Recognition of a tRNA-specific adenosine deaminase by a helical minibinder

The target, a tRNA-specific adenosine deaminase from Deferribacterales: MDDIDLLFMKKTIQVAKRALKYDDVPIGAIVVMDGKIIASGYNRKKTTKNPLDHAEIIAMKKAARKIGDWRLNNCVLYSTLEPCIMCAGAILHYRIKRVVFGTLEPKFGGVVSNDRIFDIKTLNHRVEYEFGFFEEEIKGMMRDFFKKVRGKMC

The starting binder, of 79 residues: NPSLSKKTIKKLERKLEKMLKLMEKPDPDIEEVEEIYFDMMEIADDALEENDEDAKAIYQIMETANSAYQRFMERAAQQ

Predicted starting complex, target first:
């Protein structure tokens, strides 16, 4: 387990908390190239009214613009939560080299929990991945958010 | 729009100054420093996406912020 992954995941958790200002699910992502954070994103779909505005998509889009290339093959994506099917597909299209995520998403996770998108044998790009970083902290943050949502609905 | 660009540049300059002052404290709050840094990244990214008229000034501010933040991270990791 690489100490740098622990460092960047902790920063990704801080980015995730920024979604709370907009009553969005506290999911965050950062894109790292050569040990430097080049882009960050957090869930914004309630604010923008666009279900595609997931943290991972926002971060990768910003990274691609800064690099001037849609191919992020020298980049590592950090995400607090397991990428869903949509984001796993986007990660493949951006050609991310490696994904590190904090905890599993049993319902919608597309990497390990359900469809294992990166393991499809016919793909022309392989994404390395690792998970299990700050799981209890991230789960706690998610639980606290959803408790607030249920209270507001009542 | 020149007045929107001036507001963005002033906002980034204020945030840079605050971030640098926090970094100078004997026991800096790392999370507070990082919150300002990520806020600056978002402001700069949004502004550059809209137009490039003031891009040079924004890049210069962010080069300073990025360099300062990188040195801050390296110092914190050594402690």
């Amino acid at each position: 387990m690489d100490d740098i992954d622990l460092l960047f995941m902790k920063k990704t958790i801080q980015v995730a908390k920024r979604a709370l200002k907009y009553d969005d699910v506290p999911i965050g992502a950062i894109v790292v190239m050569d040990g430097k954070i080049i882009a960050s994103g957090y869930n914004r779909k309630k604010t923008t009214k666009n279900p595609l505005d997931h943290a991972e998509i926002i971060a990768m889009k910003k990274a691609a613009r800064k690099i001037g290339d849609w191919r992020l093959n020298n980049c590592v994506l950090y995400s607090t939560l397991e990428p869903c099917i949509m984001c796993a597909g986007a990660i493949l299209h951006y050609r991310i080299k490696r994904v590190v995520f904090g905890t599993l998403e049993p319902k919608f996770g597309g990497v390990v929990s359900n469809d294992r998108i990166f393991d499809i044998k016919t793909l022309n790009h392989r994404v390395e991945y690792e998970f299990g970083f700050f799981e209890e902290e991230i789960k706690g943050m998610m639980r606290d958010f959803f408790k607030k949502v249920r209270g507001k609905m009542c | 729009n020149p007045s929107l660009s001036k507001k963005t540049i002033k906002k980034l300059e204020r945030k840079l100054e605050k971030m640098l002052k926090l970094m100078e404290k004997p026991d800096p709050d790392i999370e507070e420093v990082e919150e300002i840094y990520f806020d600056m990244m978002e402001i700069a990214d949004d502004a550059l996406e809209e137009n490039d008229e003031d891009a040079k000034a924004i890049y210069q501010i962010m080069e300073t912020a990025n360099s300062a933040y990188q040195r801050f991270m390296e110092r914190a990791a050594q402690q």

The site combined a target helix bearing Lys11, Gln14, Arg18 and Lys21, a strand bearing Ile37, Ala39 and Tyr42, and another helix bearing Lys62, Arg65 and Lys66. The binder faced it with its second helix, including Phe38 and several acidic residues, and with Tyr69 and Met73 of its third. All structures and changes in binding described here were computed by a model judging predicted interfaces, and none was measured. Each trial mutated the best design so far, called the template.

The first trial combined Asp39Glu, Met41Val and Asp45Leu in the second helix. Asp39 had paired with the target's Arg18, Met41 had rested on its Ala39, and Asp45 had met its Lys62 and Lys66. The variant was far less likely to bind, by the model, which could not place it reliably. Leucine among lysines may have been a poor match, and valine is short and unfavorable in helices.

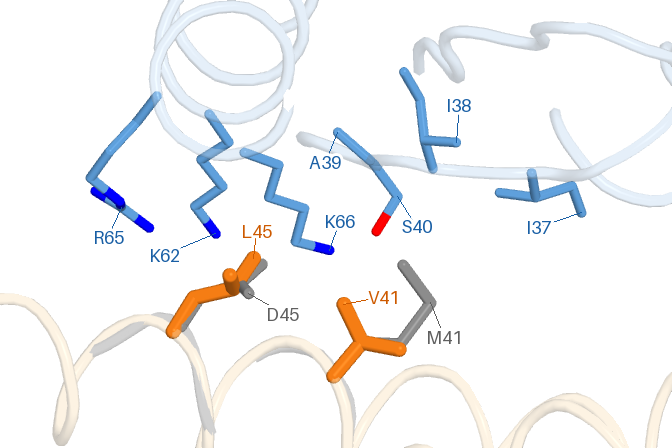
Asp45Leu and Met41Val near the target's Ala39, Lys62 and Lys66, with old side chains gray, new ones orange and target residues blue. Dashes in these pictures mark polar contacts in a single prediction; some don't hold up in repeat predictions, and the text doesn't count them.

Glu31Asp and Glu49Asn came next. Glu31 had lain against the target's Gln14, and Glu49 had formed a salt bridge with its Arg65. Computed binding went down, and no dependable pose emerged. Both replacements were shorter and one lacked the charge, so either could have loosened the edges of the interface.

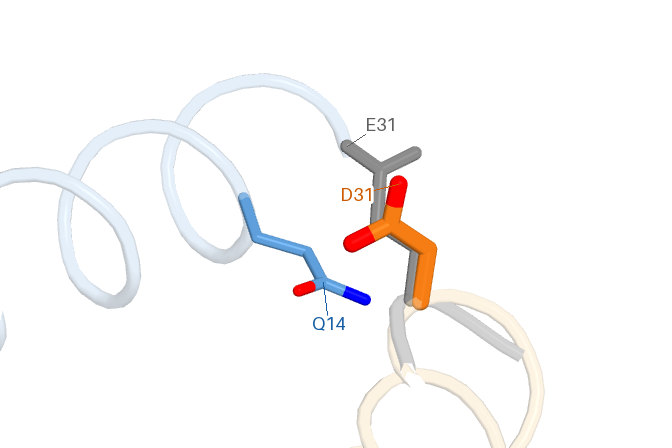
Glu31Asp beside the target's Gln14.

The third trial paired Glu35Arg with Asp45Asn. Glu35 had bridged the target's Arg18 and Lys21, while Asp45 had paired with its Lys66. The mutations were predicted to be severely damaging, and the binder's position became uncertain. Reversing one negative charge and erasing another probably suited this basic surface badly.

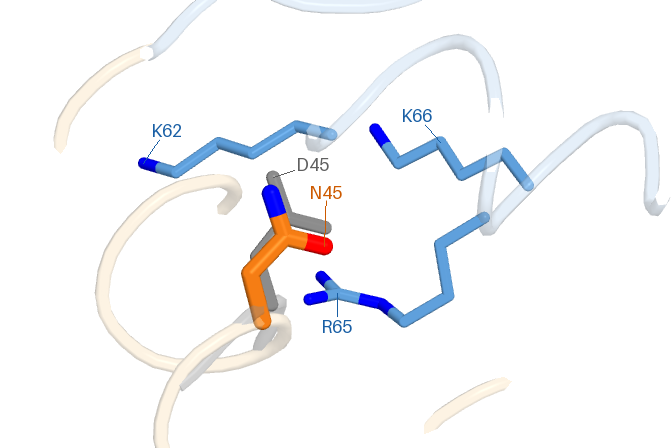
Asp45Asn near the target's Lys62, Arg65 and Lys66.

Glu34Ser and Met41Leu replaced a glutamate touching the target's Lys11 and Gln14 and the methionine on its Ala39. This design was predicted to bind better and became the template. Ser34 kept the contact with Gln14 without the salt bridge, Leu41 still covered Ala39, and the binder's Phe38 gained a backbone hydrogen bond with the target's Arg18. Leucine may have supplied similar packing with less flexibility, although neither mutation was tested alone.

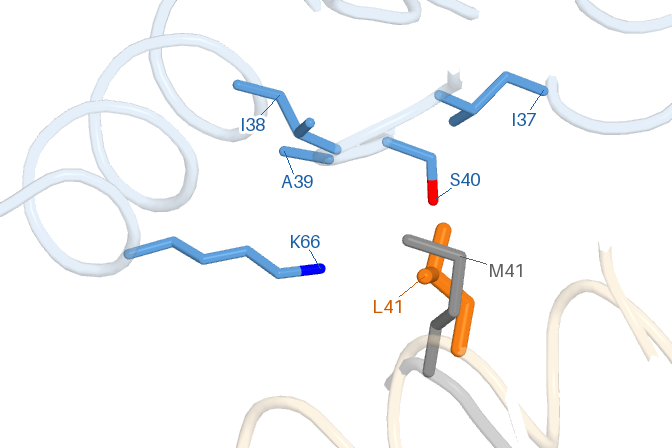
Met41Leu beside the target's strand from Ile37 to Ser40.

Lys15Leu, in the first helix, and Gln60Ala, in the third, altered residues with no lasting hold on the target. The pair was expected to hurt and was dropped. Neither new residue engaged the target, but the binder shifted, trading contacts around the target's Lys11 and Gln14. Direct contacts did not explain the loss.

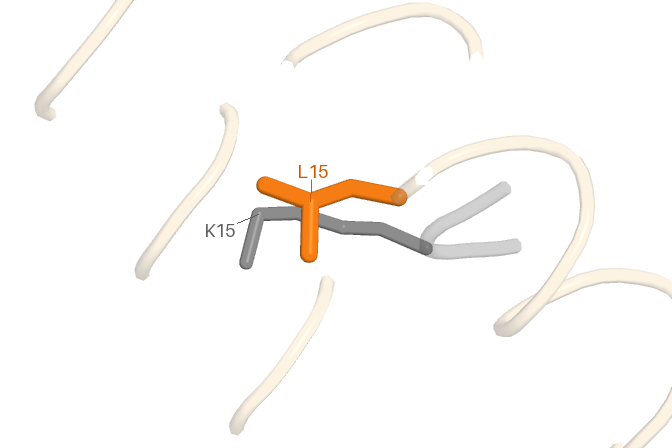
Lys15Leu, with no target residue close enough to be shown.

The sixth trial introduced Lys7Arg and Gln70Lys. Lys7 had made no persistent contact, whereas Gln70, in the third helix, had hydrogen-bonded to the target's Lys11. The variant was predicted to bind worse. It docked differently, with Lys70 against the target's Ile85 and Met86, perhaps because a positive charge was unwelcome near Lys11.

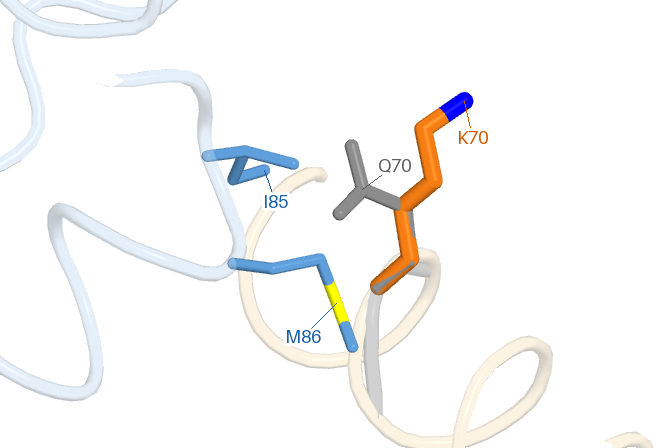
Gln70Lys with the target's Ile85 and Met86.

Gln70Lys was then combined with Ala77Leu, again replacing the partner of the target's Lys11, along with an alanine that only grazed its Lys10. Computed binding fell steeply, and the model settled on no clear pose. Two setbacks sharing Lys70 cast suspicion on that lysine. The template stayed as it was.

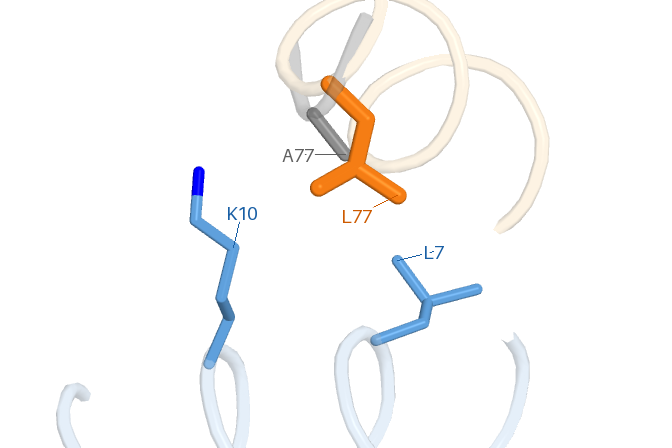
Ala77Leu near the target's Leu7 and Lys10.

The eighth trial joined Ala77Leu to Glu42Asp, shortening a second-helix acid that had paired with the target's Arg18. The combination was predicted to be advantageous, and both mutations were carried forward. Asp42 formed salt bridges with the target's Arg18 and Lys62, while Leu77 lay against its Leu6 and Leu7. Better charge pairing and added hydrophobic contact could each have contributed, and leucine at 77 was evidently acceptable in this setting.

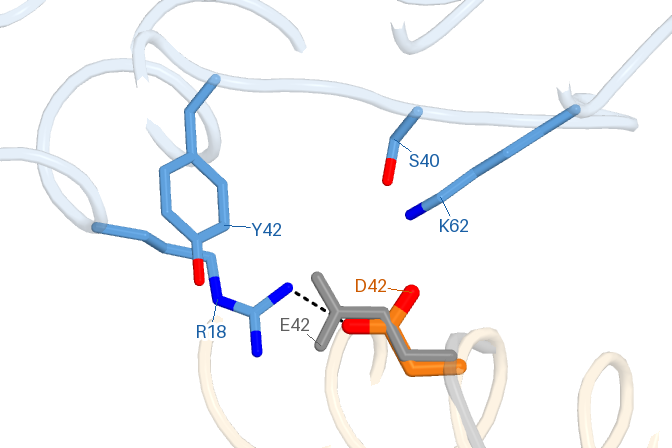
Glu42Asp among the target's Arg18, Ser40, Tyr42 and Lys62.

Ser34Ala, Glu35Asp and Glu74Gly followed. Ser34 had touched the target's Gln14, Glu35 had lain along its Arg18 and paired with both Arg18 and Lys21, and Glu74 had rested on its Leu7. The model rated this variant much less likely to bind. Ala34 still met Gln14 and Asp35 kept the salt bridges, but packing on Arg18 was lost and Gly74 hardly reached Leu7. Glycine may also have destabilized the third helix.

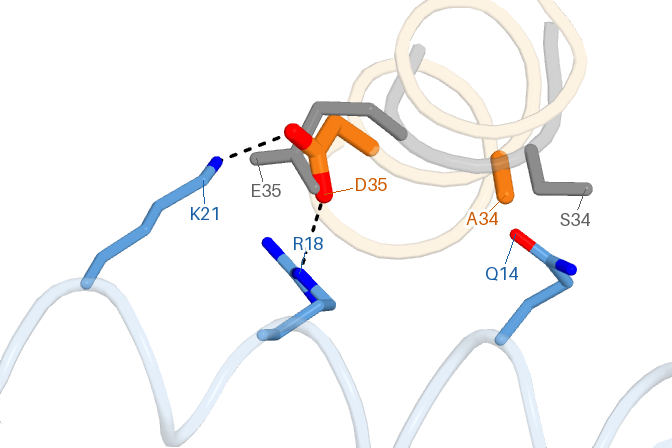
Glu35Asp and Ser34Ala facing the target's Gln14, Arg18 and Lys21.

The tenth trial made Glu63Asp, Asn66Ile and Ala76Glu, at third-helix positions that had no regular partner on the target. Computed binding went up sharply, giving a new template. In a shifted pose, Ile66 packed against the target's Lys36, and Glu76 touched its Leu7 and paired with its Lys11, while Asp63 remained free. The binder's Ser34 and Glu35 gained hydrogen bonds to the target's Lys11 and Gln14, respectively. The gain plausibly came from engaging more of the third helix, though no single mutation could be credited.

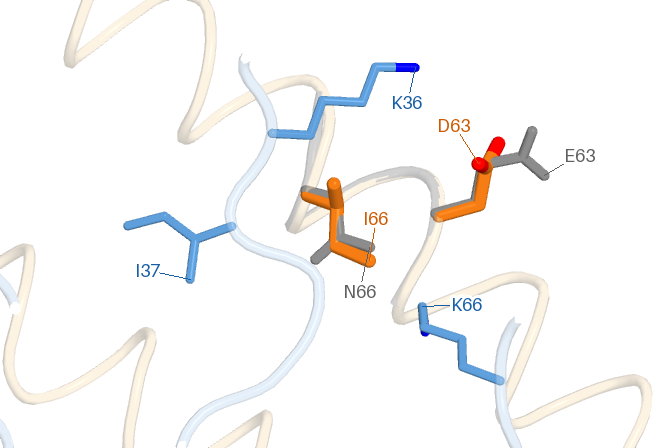
Asn66Ile and Glu63Asp near the target's Lys36, Ile37 and Lys66.

Glu35Ala and Asp45Ala trimmed two second-helix acids, the first bonded to the target's Gln14, Arg18 and Lys21, the second resting on its Lys62. This was expected to hurt greatly. Neither alanine maintained a contact, and the binder's Leu77 came away from the target's Leu7. Methyl groups presumably could not stand in for these polar side chains.

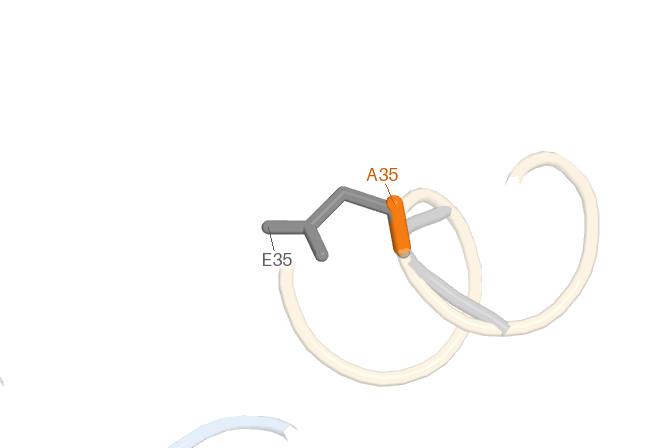
Glu35Ala, with no target residue near enough to be drawn.

Glu35Gln changed the same partner of the target's Gln14, Arg18 and Lys21, together with Met62Gln at a third-helix position lacking stable contacts. The pair was predicted to be tolerated, with no clear gain, and the template was kept. Gln35 only brushed Gln14 and Arg18, but the binder's Gln62 and Asp63 both engaged the target's Lys66. These contacts may have offset the lost salt bridges, or glutamine's length and polarity may have sufficed.

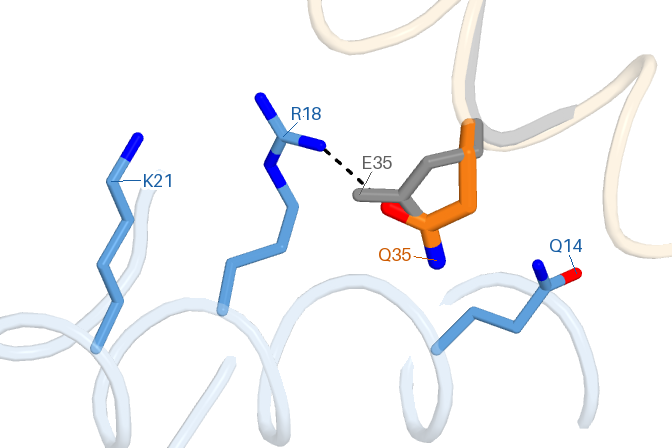
Glu35Gln near the target's Gln14, Arg18 and Lys21.

The thirteenth trial combined Thr64Arg and Met73Leu. Thr64 had no steady partner, while Met73 had nestled against the target's Phe8, Lys11 and Ile37. Computed binding was essentially unchanged, and neither mutation was adopted. Arg64 stayed free and Leu73 met the target's Leu7 instead. The binder's Tyr69 and Glu76 lost their bonds to the target's Lys11, possibly balanced by new salt bridges to its Arg65 and Lys66.

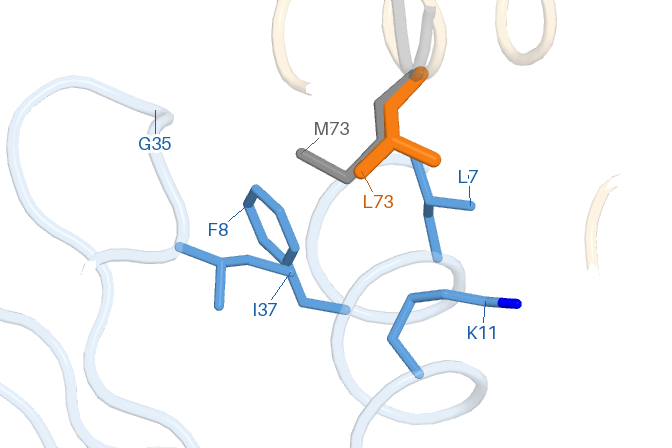
Met73Leu near the target's Leu7, Phe8, Lys11 and Ile37.

Met73Gln and Glu76Met replaced that same methionine and the glutamate touching the target's Leu7 and Lys11. The variant was predicted to bind worse. Gln73 made only glancing contacts, Met76 made no lasting ones, and the binder's Leu77 left the target's Ile4 and Leu7. Since the Glu76 contacts had just been lost without a net cost, a polar residue at 73 seemed the likelier cause.

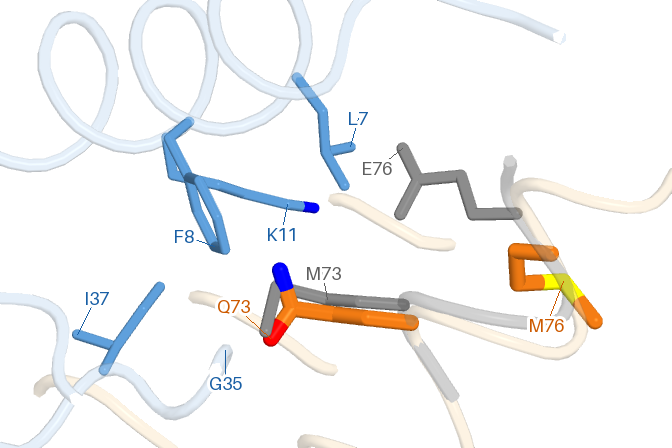
Met73Gln and Glu76Met near the target's Leu7, Phe8, Lys11 and Ile37.

Glu35Lys and Leu41Gln altered the acid facing the target's Arg18 and Lys21 and the leucine covering its Ala39. Computed binding dropped heavily, leaving no trustworthy pose. Lysine, like arginine earlier, probably met repulsion at 35, and glutamine may have been too polar for the strand.

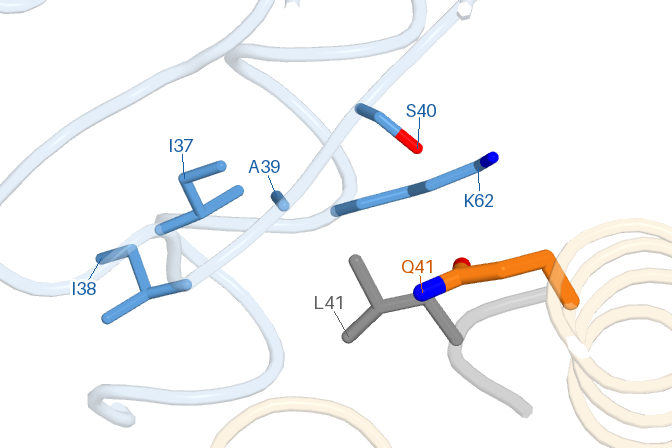
Leu41Gln near the target's Ile37, Ala39 and Lys62.

The sixteenth trial brought together Glu31Ser, Asp39Glu and Asp42Trp. Glu31 had touched the target's Gln14, both aspartates had paired with its Arg18, and Asp42 had also bonded to its Tyr42 and Lys62. The set was predicted to be highly damaging, and the complex could not be modelled with confidence. A bulky, uncharged tryptophan may have disrupted this polar cluster, although Asp39Glu had also featured in an earlier setback.

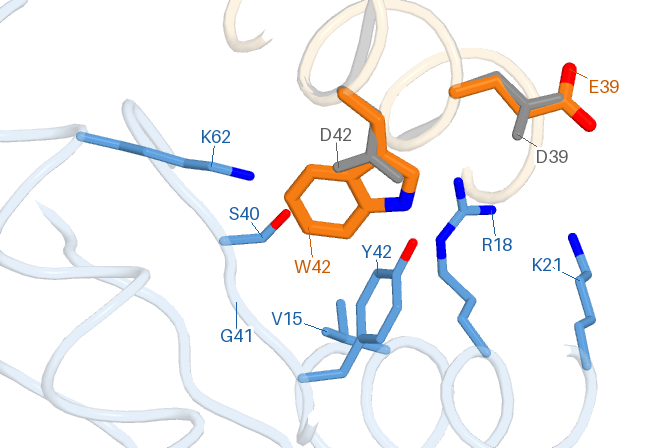
Asp42Trp and Asp39Glu near the target's Arg18, Tyr42 and Lys62.

The best design was the template from the tenth trial, carrying Glu34Ser, Met41Leu, Glu42Asp, Glu63Asp, Asn66Ile, Ala76Glu and Ala77Leu. It was predicted to bind far better than the starting binder, with a confidently modelled interface.

Its sequence: NPSLSKKTIKKLERKLEKMLKLMEKPDPDIEEVSEIYFDMLDIADDALEENDEDAKAIYQIMDTAISAYQRFMERELQQ

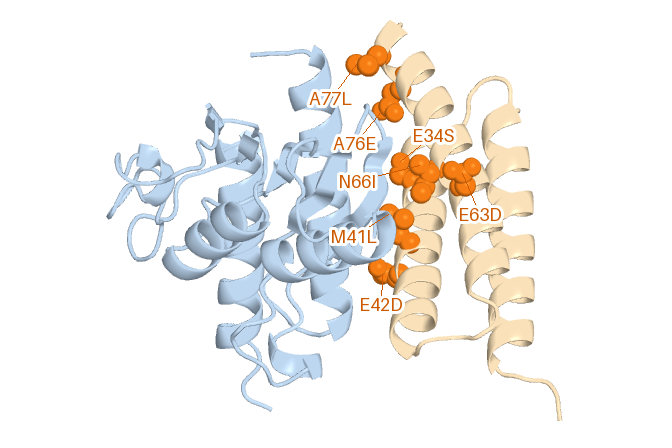
The whole final complex, with the target pale blue, the binder pale orange and side chains differing from the start as orange spheres.

The predictions favored a binder that surrounded hydrophobic packing with acidic side chains. On its second helix, Phe38 lay on the target's Val15 and Ile37, Tyr37 on Ile37, and Leu41 on Ala39. Acids at binder positions 35, 39, 42, 45 and 49 faced the target's Arg18, Lys21, Lys61, Lys62 and Arg65, though glutamine was tolerated at 35 alongside Met62Gln. On the third helix, the model favored nonpolar residues at 66, against the target's Lys36, and at 73 and 77, against its first helix, with the binder's Ser34, Tyr69 and Glu76 bonding to the target's Lys11.

The predictions argued against positive charge at binder positions 35 and 70, shorter side chains at 31 and 35, loss of the acid at 42 or 45, glutamine at 41 or 73, and glycine at 74. Because mutations were always made in groups, these preferences remained inferences from computed outcomes.